Nanobody design against a DUF4279 domain-containing protein

The target, a DUF4279 domain-containing protein from Pseudomonadaceae: MTSTVLVRLIVDTDSEKDMPATEVAAAVSRDFYHPEILDELIREVFNSALEKRYVAQISGLKKLKPEVGVSIRSDEGIRPSFHLSWETLCLISEAGAELDFDPYVF

The starting nanobody, numbered sequentially along its chain: QVQLQESGGGLVQAGGSLRLSCAVSGITLRLYRTYWYRQAPGKQRELVAIIFLGDYIEYADSAKGRFTISRDNTKNTVYLQMDNLKPEDTAVYYCNAKRRRASYWGQGTQVTVSS

Computed backbone of the complex, before any changes:
Amino acid sequence: MTSTVLVRLIVDTDSEKDMPATEVAAAVSRDFYHPEILDELIREVFNSALEKRYVAQISGLKKLKPEVGVSIRSDEGIRPSFHLSWETLCLISEAGAELDFDPYVF
Amino acid sequence: QVQLQESGGGLVQAGGSLRLSCAVSGITLRLYRTYWYRQAPGKQRELVAIIFLGDYIEYADSAKGRFTISRDNTKNTVYLQMDNLKPEDTAVYYCNAKRRRASYWGQGTQVTVSS
């Protein structure tokens, strides 16, 4: 039995009008899951977006319609919990990001 | 109006193969997490495979090595290639697409694997 987590920062890189310009700006995963790891992973994907120069600062992400996707694999009916610190909530808010939480059980 | 239409089911001998399709209209499928579920009579619906935006993929243990999920963005269609089929794979297979508050289901396609 293994629990895993995938965190993705999804952005809309504003194409002129054609195919959707939505893409995964950064993703991080672990082959284990404990609720307290989410703060680290969410910070990591935002930092990666800065490092890749999607934006000069976190607040600039707002123009890209950012979404933090949290997907948690859980086996044998164990329902995953989650927790986000005040600091993480502030970071998500500063980025203007939505949070999409998807715990799935095999 | 959003529609998900599964096809490709049928009767197949054990060891055989089938390719299921889920053709989608009304949404851009690439932006959605897309799931294949199955449900055998008298059993709970179970998750088989997932494909995410960015082409991240997950499989149930029972499907690993035998099933392959894929997506063709130009046809707005997700597939499940099923190889080395076993009688225990007999079920109705459903596709489901989720994003944010939206969740859309197809009506299912029957797969029957005879021994």
């Amino acid at each position: 039995m293994t629990s895993t987590v995938l965190v993705r920062l999804i952005v809309d890189t504003d194409s002129e009008k054609d195919m959707p310009a939505t893409e995964v700006a950064a993703a991080v995963s672990r082959d284990f899951y404990h609720p307290e790891i989410l703060d680290e992973l969410i910070r990591e994907v935002f930092n990666s977006a800065l490092e890749k120069r999607y934006v000069a600062q976190i607040s600039g992400l707002k123009k890209l319609k950012p979404e933090v996707g949290v997907s948690i694999r859980s086996d044998e009916g164990i329902r995953p919990s989650f927790h986000l610190s005040w600091e993480t909530l502030c970071l998500i808010s500063e980025a203007g990001a939505e949070l999409d939480f998807d715990p799935y059980v095999f | 109006q959003v529609q998900l239409q599964e096809s490709g089911g049928g009767l197949v001998q054990a060891g055989g193969s089938l390719r299921l399709s889920c053709a989608v209209s009304g949404i851009t499928l690439r932006l959605y997490r897309t799931y294949w579920y199955r449900q055998a009579p008298g059993k709970q619906r179970e998750l088989v495979a997932i494909i995410f935006l960015g082409d991240y993929i997950e499989y149930a243990d029972s499907a690993k090595g035998r099933f392959t999920i894929s997506r063709d963005n130009t046809k707005n269609t997700v597939y499940l290639q099923m190889d080395n089929l076993k009688p225990e794979d007999t079920a109705v297979y459903y596709c489901n697409a989720k994003r944010r508050r939206a969740s859309y289901w197809g009506q299912g396609t029957q797969v029957t694997v005879s021994s």

None of these binders has been made or tested; all structures and binding effects are predictions.

1. Problem: With the starting nanobody as the reference, does L53A in its CDR2 hurt binding? Solution: No, predicted binding is essentially unchanged. Leucine rests against target I10 and V24, whereas alanine only grazes them and target R8. That packing apparently contributes little here. The reference stays as it is.

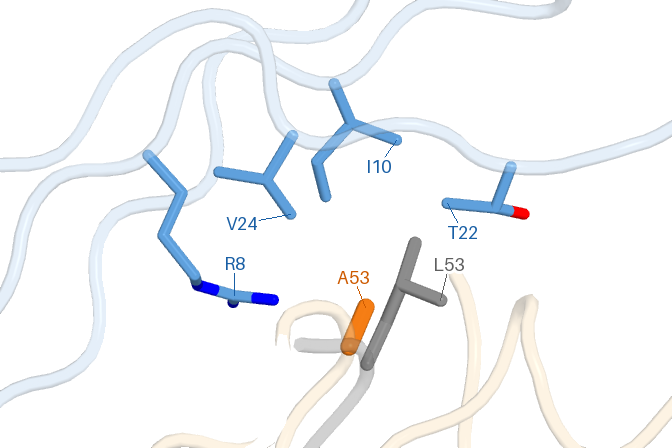
L53A beside target R8, I10, T22 and V24, with the old side chain gray, the new one orange and target residues blue. Here and below, any dashes link polar atoms that lie close in one sampled model; the text follows the consensus of the predictions, so the two can differ.

2. Problem: After L53W, does binding go down? Solution: Yes, it is predicted to go down. Tryptophan keeps the contact with target I10 but trades target V24 for R8. Since alanine is tolerated, the likely difficulty is fitting a large, rigid ring against these strands. We keep leucine.

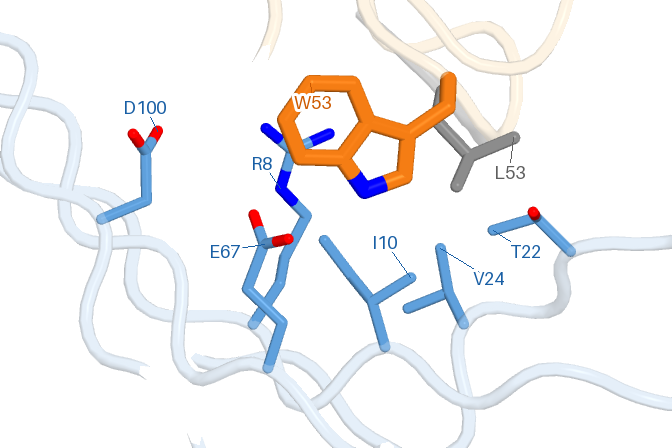
L53W with nearby target residues, including R8, I10 and V24.

3. Problem: T28I in CDR1: keep or toss? Solution: Either, as modelled binding is unaffected. Threonine has no lasting contact with the target, while isoleucine reaches P20 in a target loop. An added hydrophobic contact need not bring a gain, and the reference retains threonine.

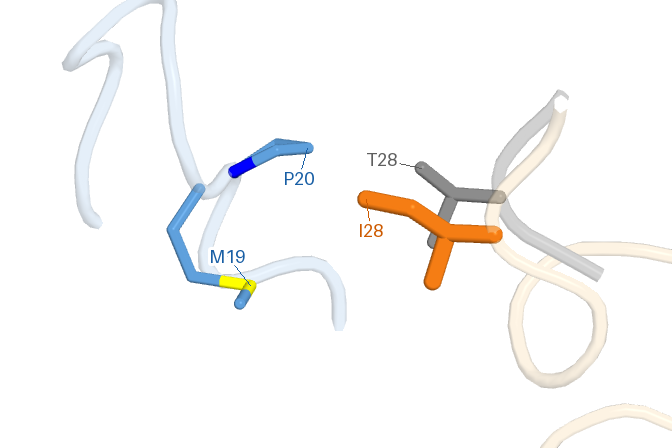
T28I near target M19 and P20.

4. Problem: Does Y35W in CDR1 hurt binding? Solution: No, computed binding is about the same. Tyrosine hydrogen-bonds to target D102; tryptophan instead lies against target D102 and Y104. The broader ring may make up for the missing bond. The change is not carried forward.

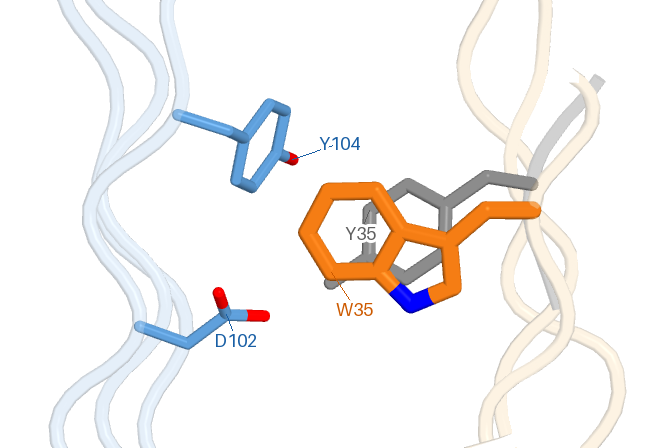
Y35W beside target D102 and Y104.

5. Problem: Does binding fall after R99S in CDR3? Solution: Yes, predicted binding falls. Arginine only brushes target E67, and with serine the binder cannot be placed reliably. Losing a positive charge near an acidic residue may matter, but so faint a contact does not explain the result. Arginine stays.

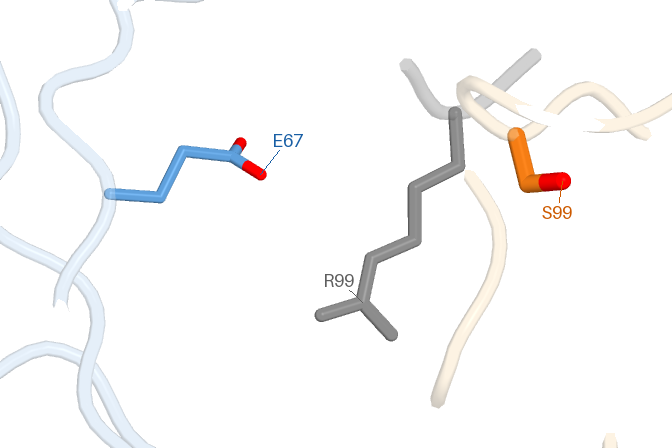
R99S with target E67.

6. Problem: R30K in CDR1 with I50F in CDR2: keep or toss? Solution: Either; predicted binding holds steady. Lysine loses arginine's hydrogen bond to the backbone of target T22. Isoleucine touches target Y104 and F106, but phenylalanine reaches only Y104. Elsewhere, binder Y35 and E58 gain contacts while binder F52 and L53 lose some. These shifts may cancel, and we adopt neither change.

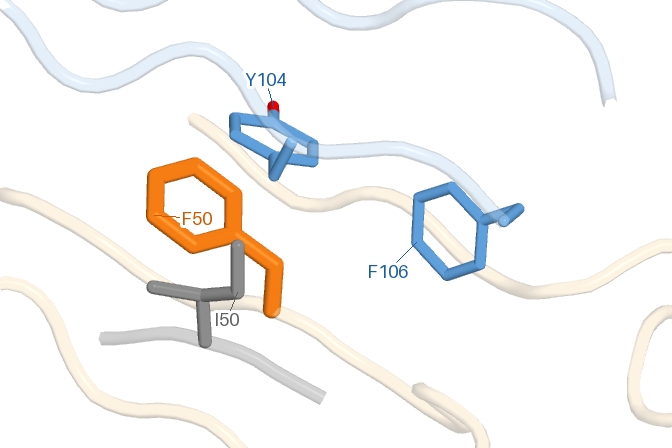
I50F beside target Y104 and F106.

7. Problem: Does R33D in CDR1 hurt binding? Solution: No, it is predicted to help. Arginine forms salt bridges with target D100 and D102 but sits close to the positive target R8. Aspartate reverses this arrangement, pairing with R8 while lying near the negative D102, and binder K98 gains a salt bridge to D102. Relief of the repulsion with R8 plausibly outweighs the lost bridges. This design becomes the reference.

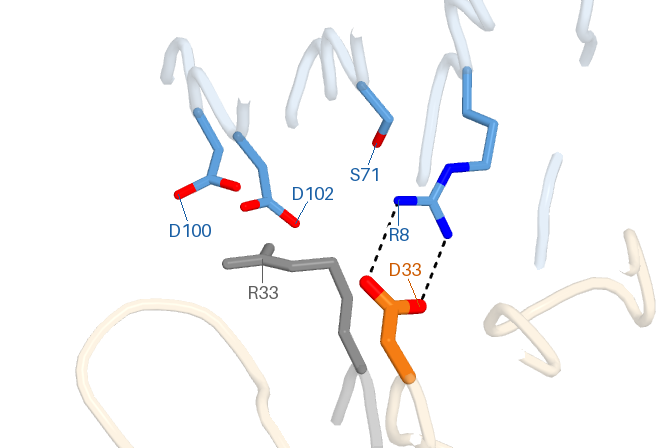
R33D among target R8, S71, D100 and D102.

8. Problem: After L31N in CDR1, does binding go down? Solution: No, modelled binding goes up instead. In the reference, leucine hardly reaches target T22. Asparagine settles against it, and binder L53 also gains contact with it. A compact polar side chain may be a better neighbour for threonine and its hydroxyl. The reference now carries R33D and L31N.

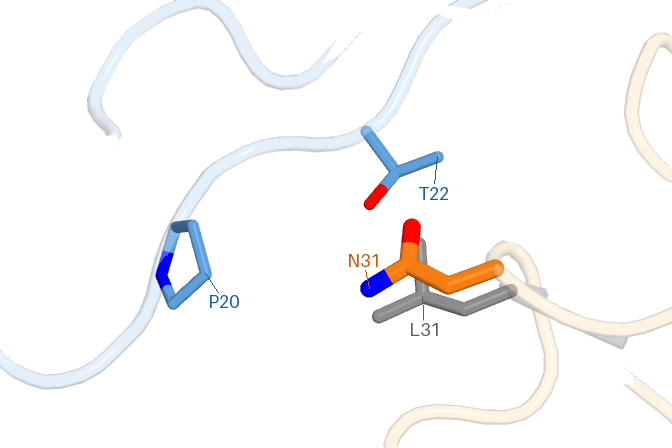
L31N near target P20 and T22.

9. Problem: D33R with Y56F in CDR2: keep or toss? Solution: Toss; predicted binding worsens greatly. Arginine regains its bridges to target D100 and D102 but again confronts target R8. Phenylalanine preserves tyrosine's contacts with target L6, R8 and A27. Nearby, binder F52 leaves target L6, and binder L53 loses both its backbone hydrogen bond to target R8 and its contact with target T22. Design 7 makes arginine the likelier culprit, though this pair alone cannot settle it.

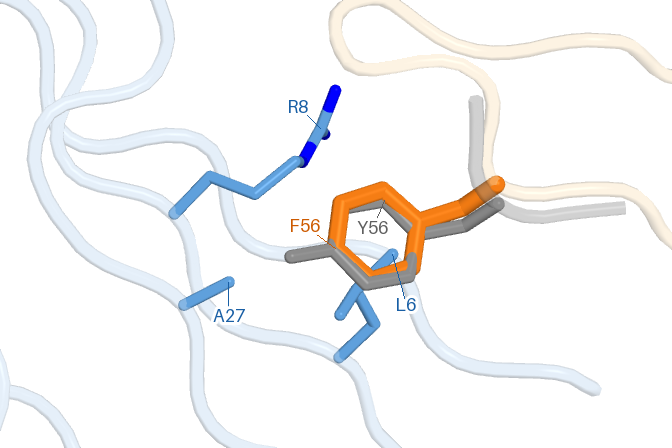
Y56F beside target L6, R8 and A27.

10. Problem: Does D33N hurt binding? Solution: No, binding is expected to be essentially unchanged. Asparagine replaces the salt bridge to target R8 with a hydrogen bond and removes the repulsion with target D102. Because a neutral residue serves about as well, the gain in design 7 probably owes more to removing arginine than to adding negative charge. The reference keeps aspartate.

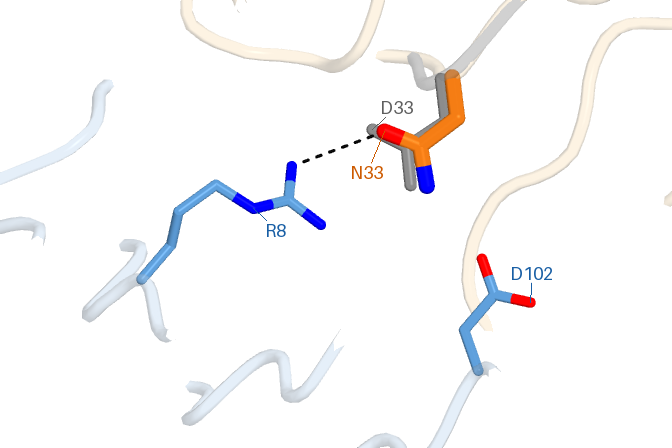
D33N with target R8 and D102.

11. Problem: Does binding drop after G54D and Y56L together in CDR2? Solution: Yes, computed binding drops. Aspartate presses on target V24, which glycine only skims. Leucine holds target L6 but gives up tyrosine's contacts with target R8 and A27. Hydrogen bonds to target T22 also shift, from binder R30 to binder N31 and R99. Either the lost ring or the lost glycine could be responsible, and both changes are dropped.

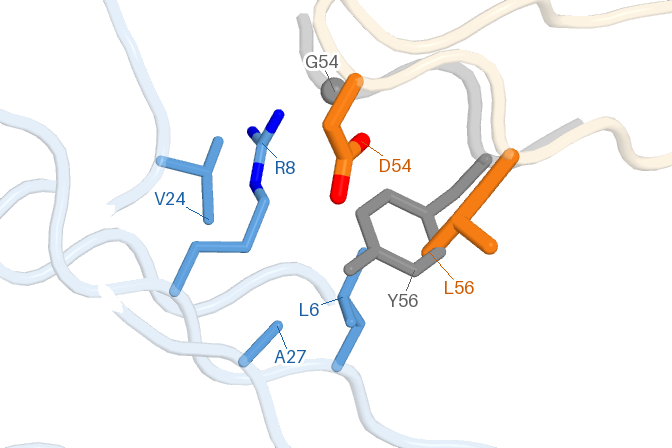
G54D and Y56L with target L6, R8, V24 and A27.

12. Problem: G54S: keep or toss? Solution: Toss; modelled binding is far worse. Serine makes fuller contact with target V24, and binder R99 gains a hydrogen bond to target T22. However, target R8 loses its hydrogen bond to the backbone of binder L53 and its packing with binder Y56. Glycine may allow a close approach or a backbone shape that side chains disturb, which would also fit design 11.

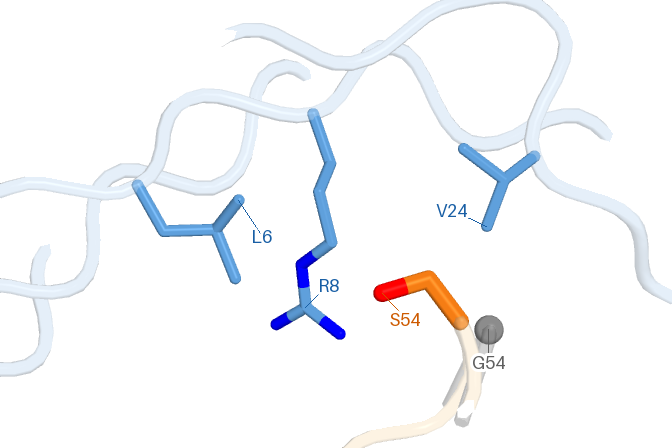
G54S near target L6, R8 and V24.

13. Problem: Do L53I and E58D in CDR2 hurt binding? Solution: No, they improve predicted binding. Isoleucine retains leucine's backbone hydrogen bond to target R8 and its contacts with target I10 and T22. Aspartate keeps glutamate's salt bridge to target R73 and contact with F106, adding packing against target R73 and Y104 and a hydrogen bond to Y104. Binder N31 also gains hydrogen bonds to target T22. The shorter acid may fit more snugly, but the credit belongs to the pair, and both enter the reference.

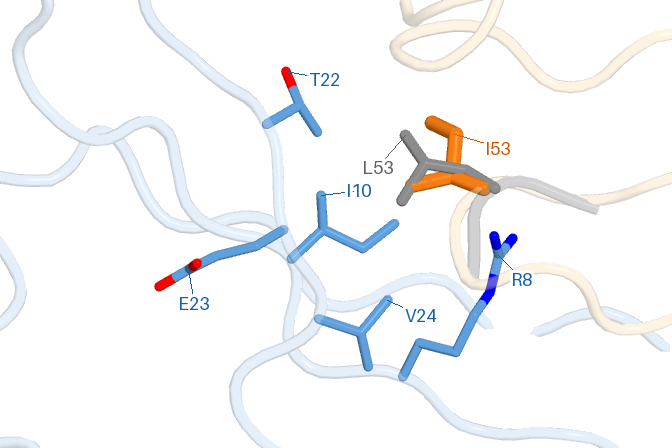
L53I among target R8, I10, T22, E23 and V24.

14. Problem: After N31I and Y35S, does binding go down? Solution: Yes, it goes down in the prediction. Isoleucine touches target P20 and T22, but its side chain cannot make asparagine's hydrogen bonds to T22. Serine loses tyrosine's bond to target D102. Binder K98 picks up a salt bridge to D102, while binder I50 loses target F106. Missing hydrogen bonds at either changed position could explain the decline, and the reference stands.

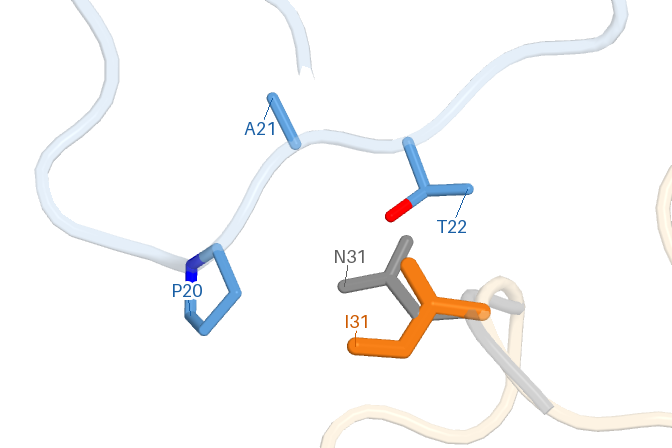
N31I beside target P20, A21 and T22.

15. Problem: Y56F by itself: keep or toss? Solution: Either; computed binding is unaffected. Both rings lie against target L6, R8 and A27, so the hydroxyl seems dispensable. This supports D33R as the trouble in design 9, although the reference has changed since then. We retain tyrosine.

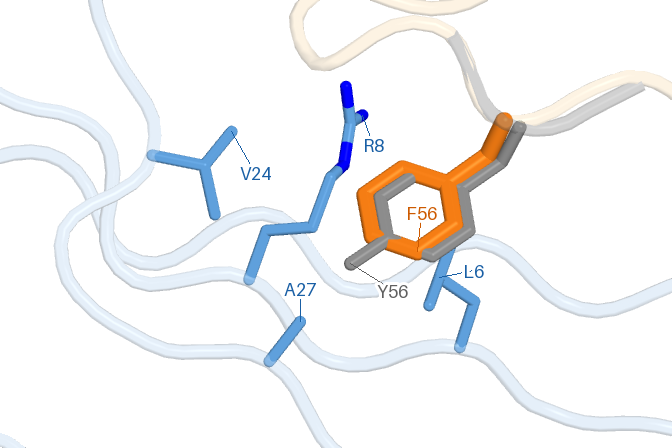
Y56F with target L6, R8, V24 and A27.

16. Problem: Does Y59F in CDR2 hurt binding? Solution: No, predicted binding stays level. This position hydrogen-bonds to target R73 through its backbone, and phenylalanine does the same, which probably explains the tolerance. The reference is unchanged.

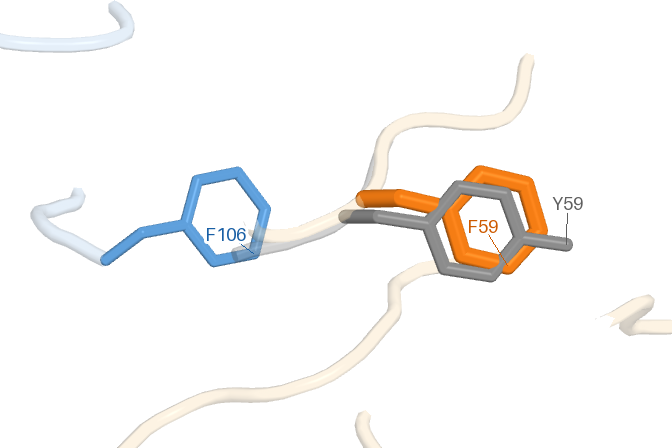
Y59F near target F106.

The best design is design 13, which carries L31N, R33D, L53I and E58D. It is predicted to bind far better than the starting nanobody, and its interface is modelled with confidence.

Its sequence: QVQLQESGGGLVQAGGSLRLSCAVSGITLRNYDTYWYRQAPGKQRELVAIIFIGDYIDYADSAKGRFTISRDNTKNTVYLQMDNLKPEDTAVYYCNAKRRRASYWGQGTQVTVSS

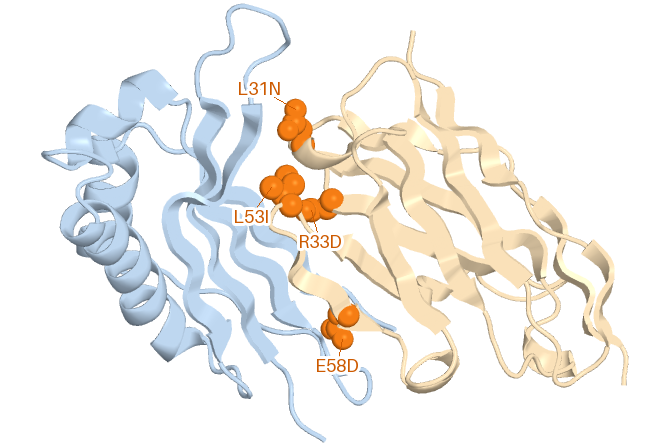
The final complex, with the target pale blue, the binder pale orange and the side chains changed by L31N, R33D, L53I and E58D as orange spheres.

What does this target want from a binder? Around target R8, the predictions favor aspartate or asparagine at binder position 33, glycine at 54 and an aromatic ring at 56, with binder F52 alongside. Binder position 53 suits a small or medium aliphatic side chain facing target I10. At target T22 they favor asparagine at binder position 31, while tyrosine or tryptophan at 35 can reach target D102.

Target Y104 and F106 are covered by the hydrophobic binder residues L47 and I50. Target R73 pairs with acids at binder positions 58 and 61, with aspartate at 58 favored in combination with isoleucine at 53. The target's acidic residues meet the arginines of CDR3: in the final model, binder R99 bridges to target D12 and E67, and binder R100 to target E67 and E98.

In the binder, the predictions argue against arginine at 33, tryptophan at 53, serine at 99 and especially serine at 54. They also disfavor G54D combined with Y56L, and N31I combined with Y35S.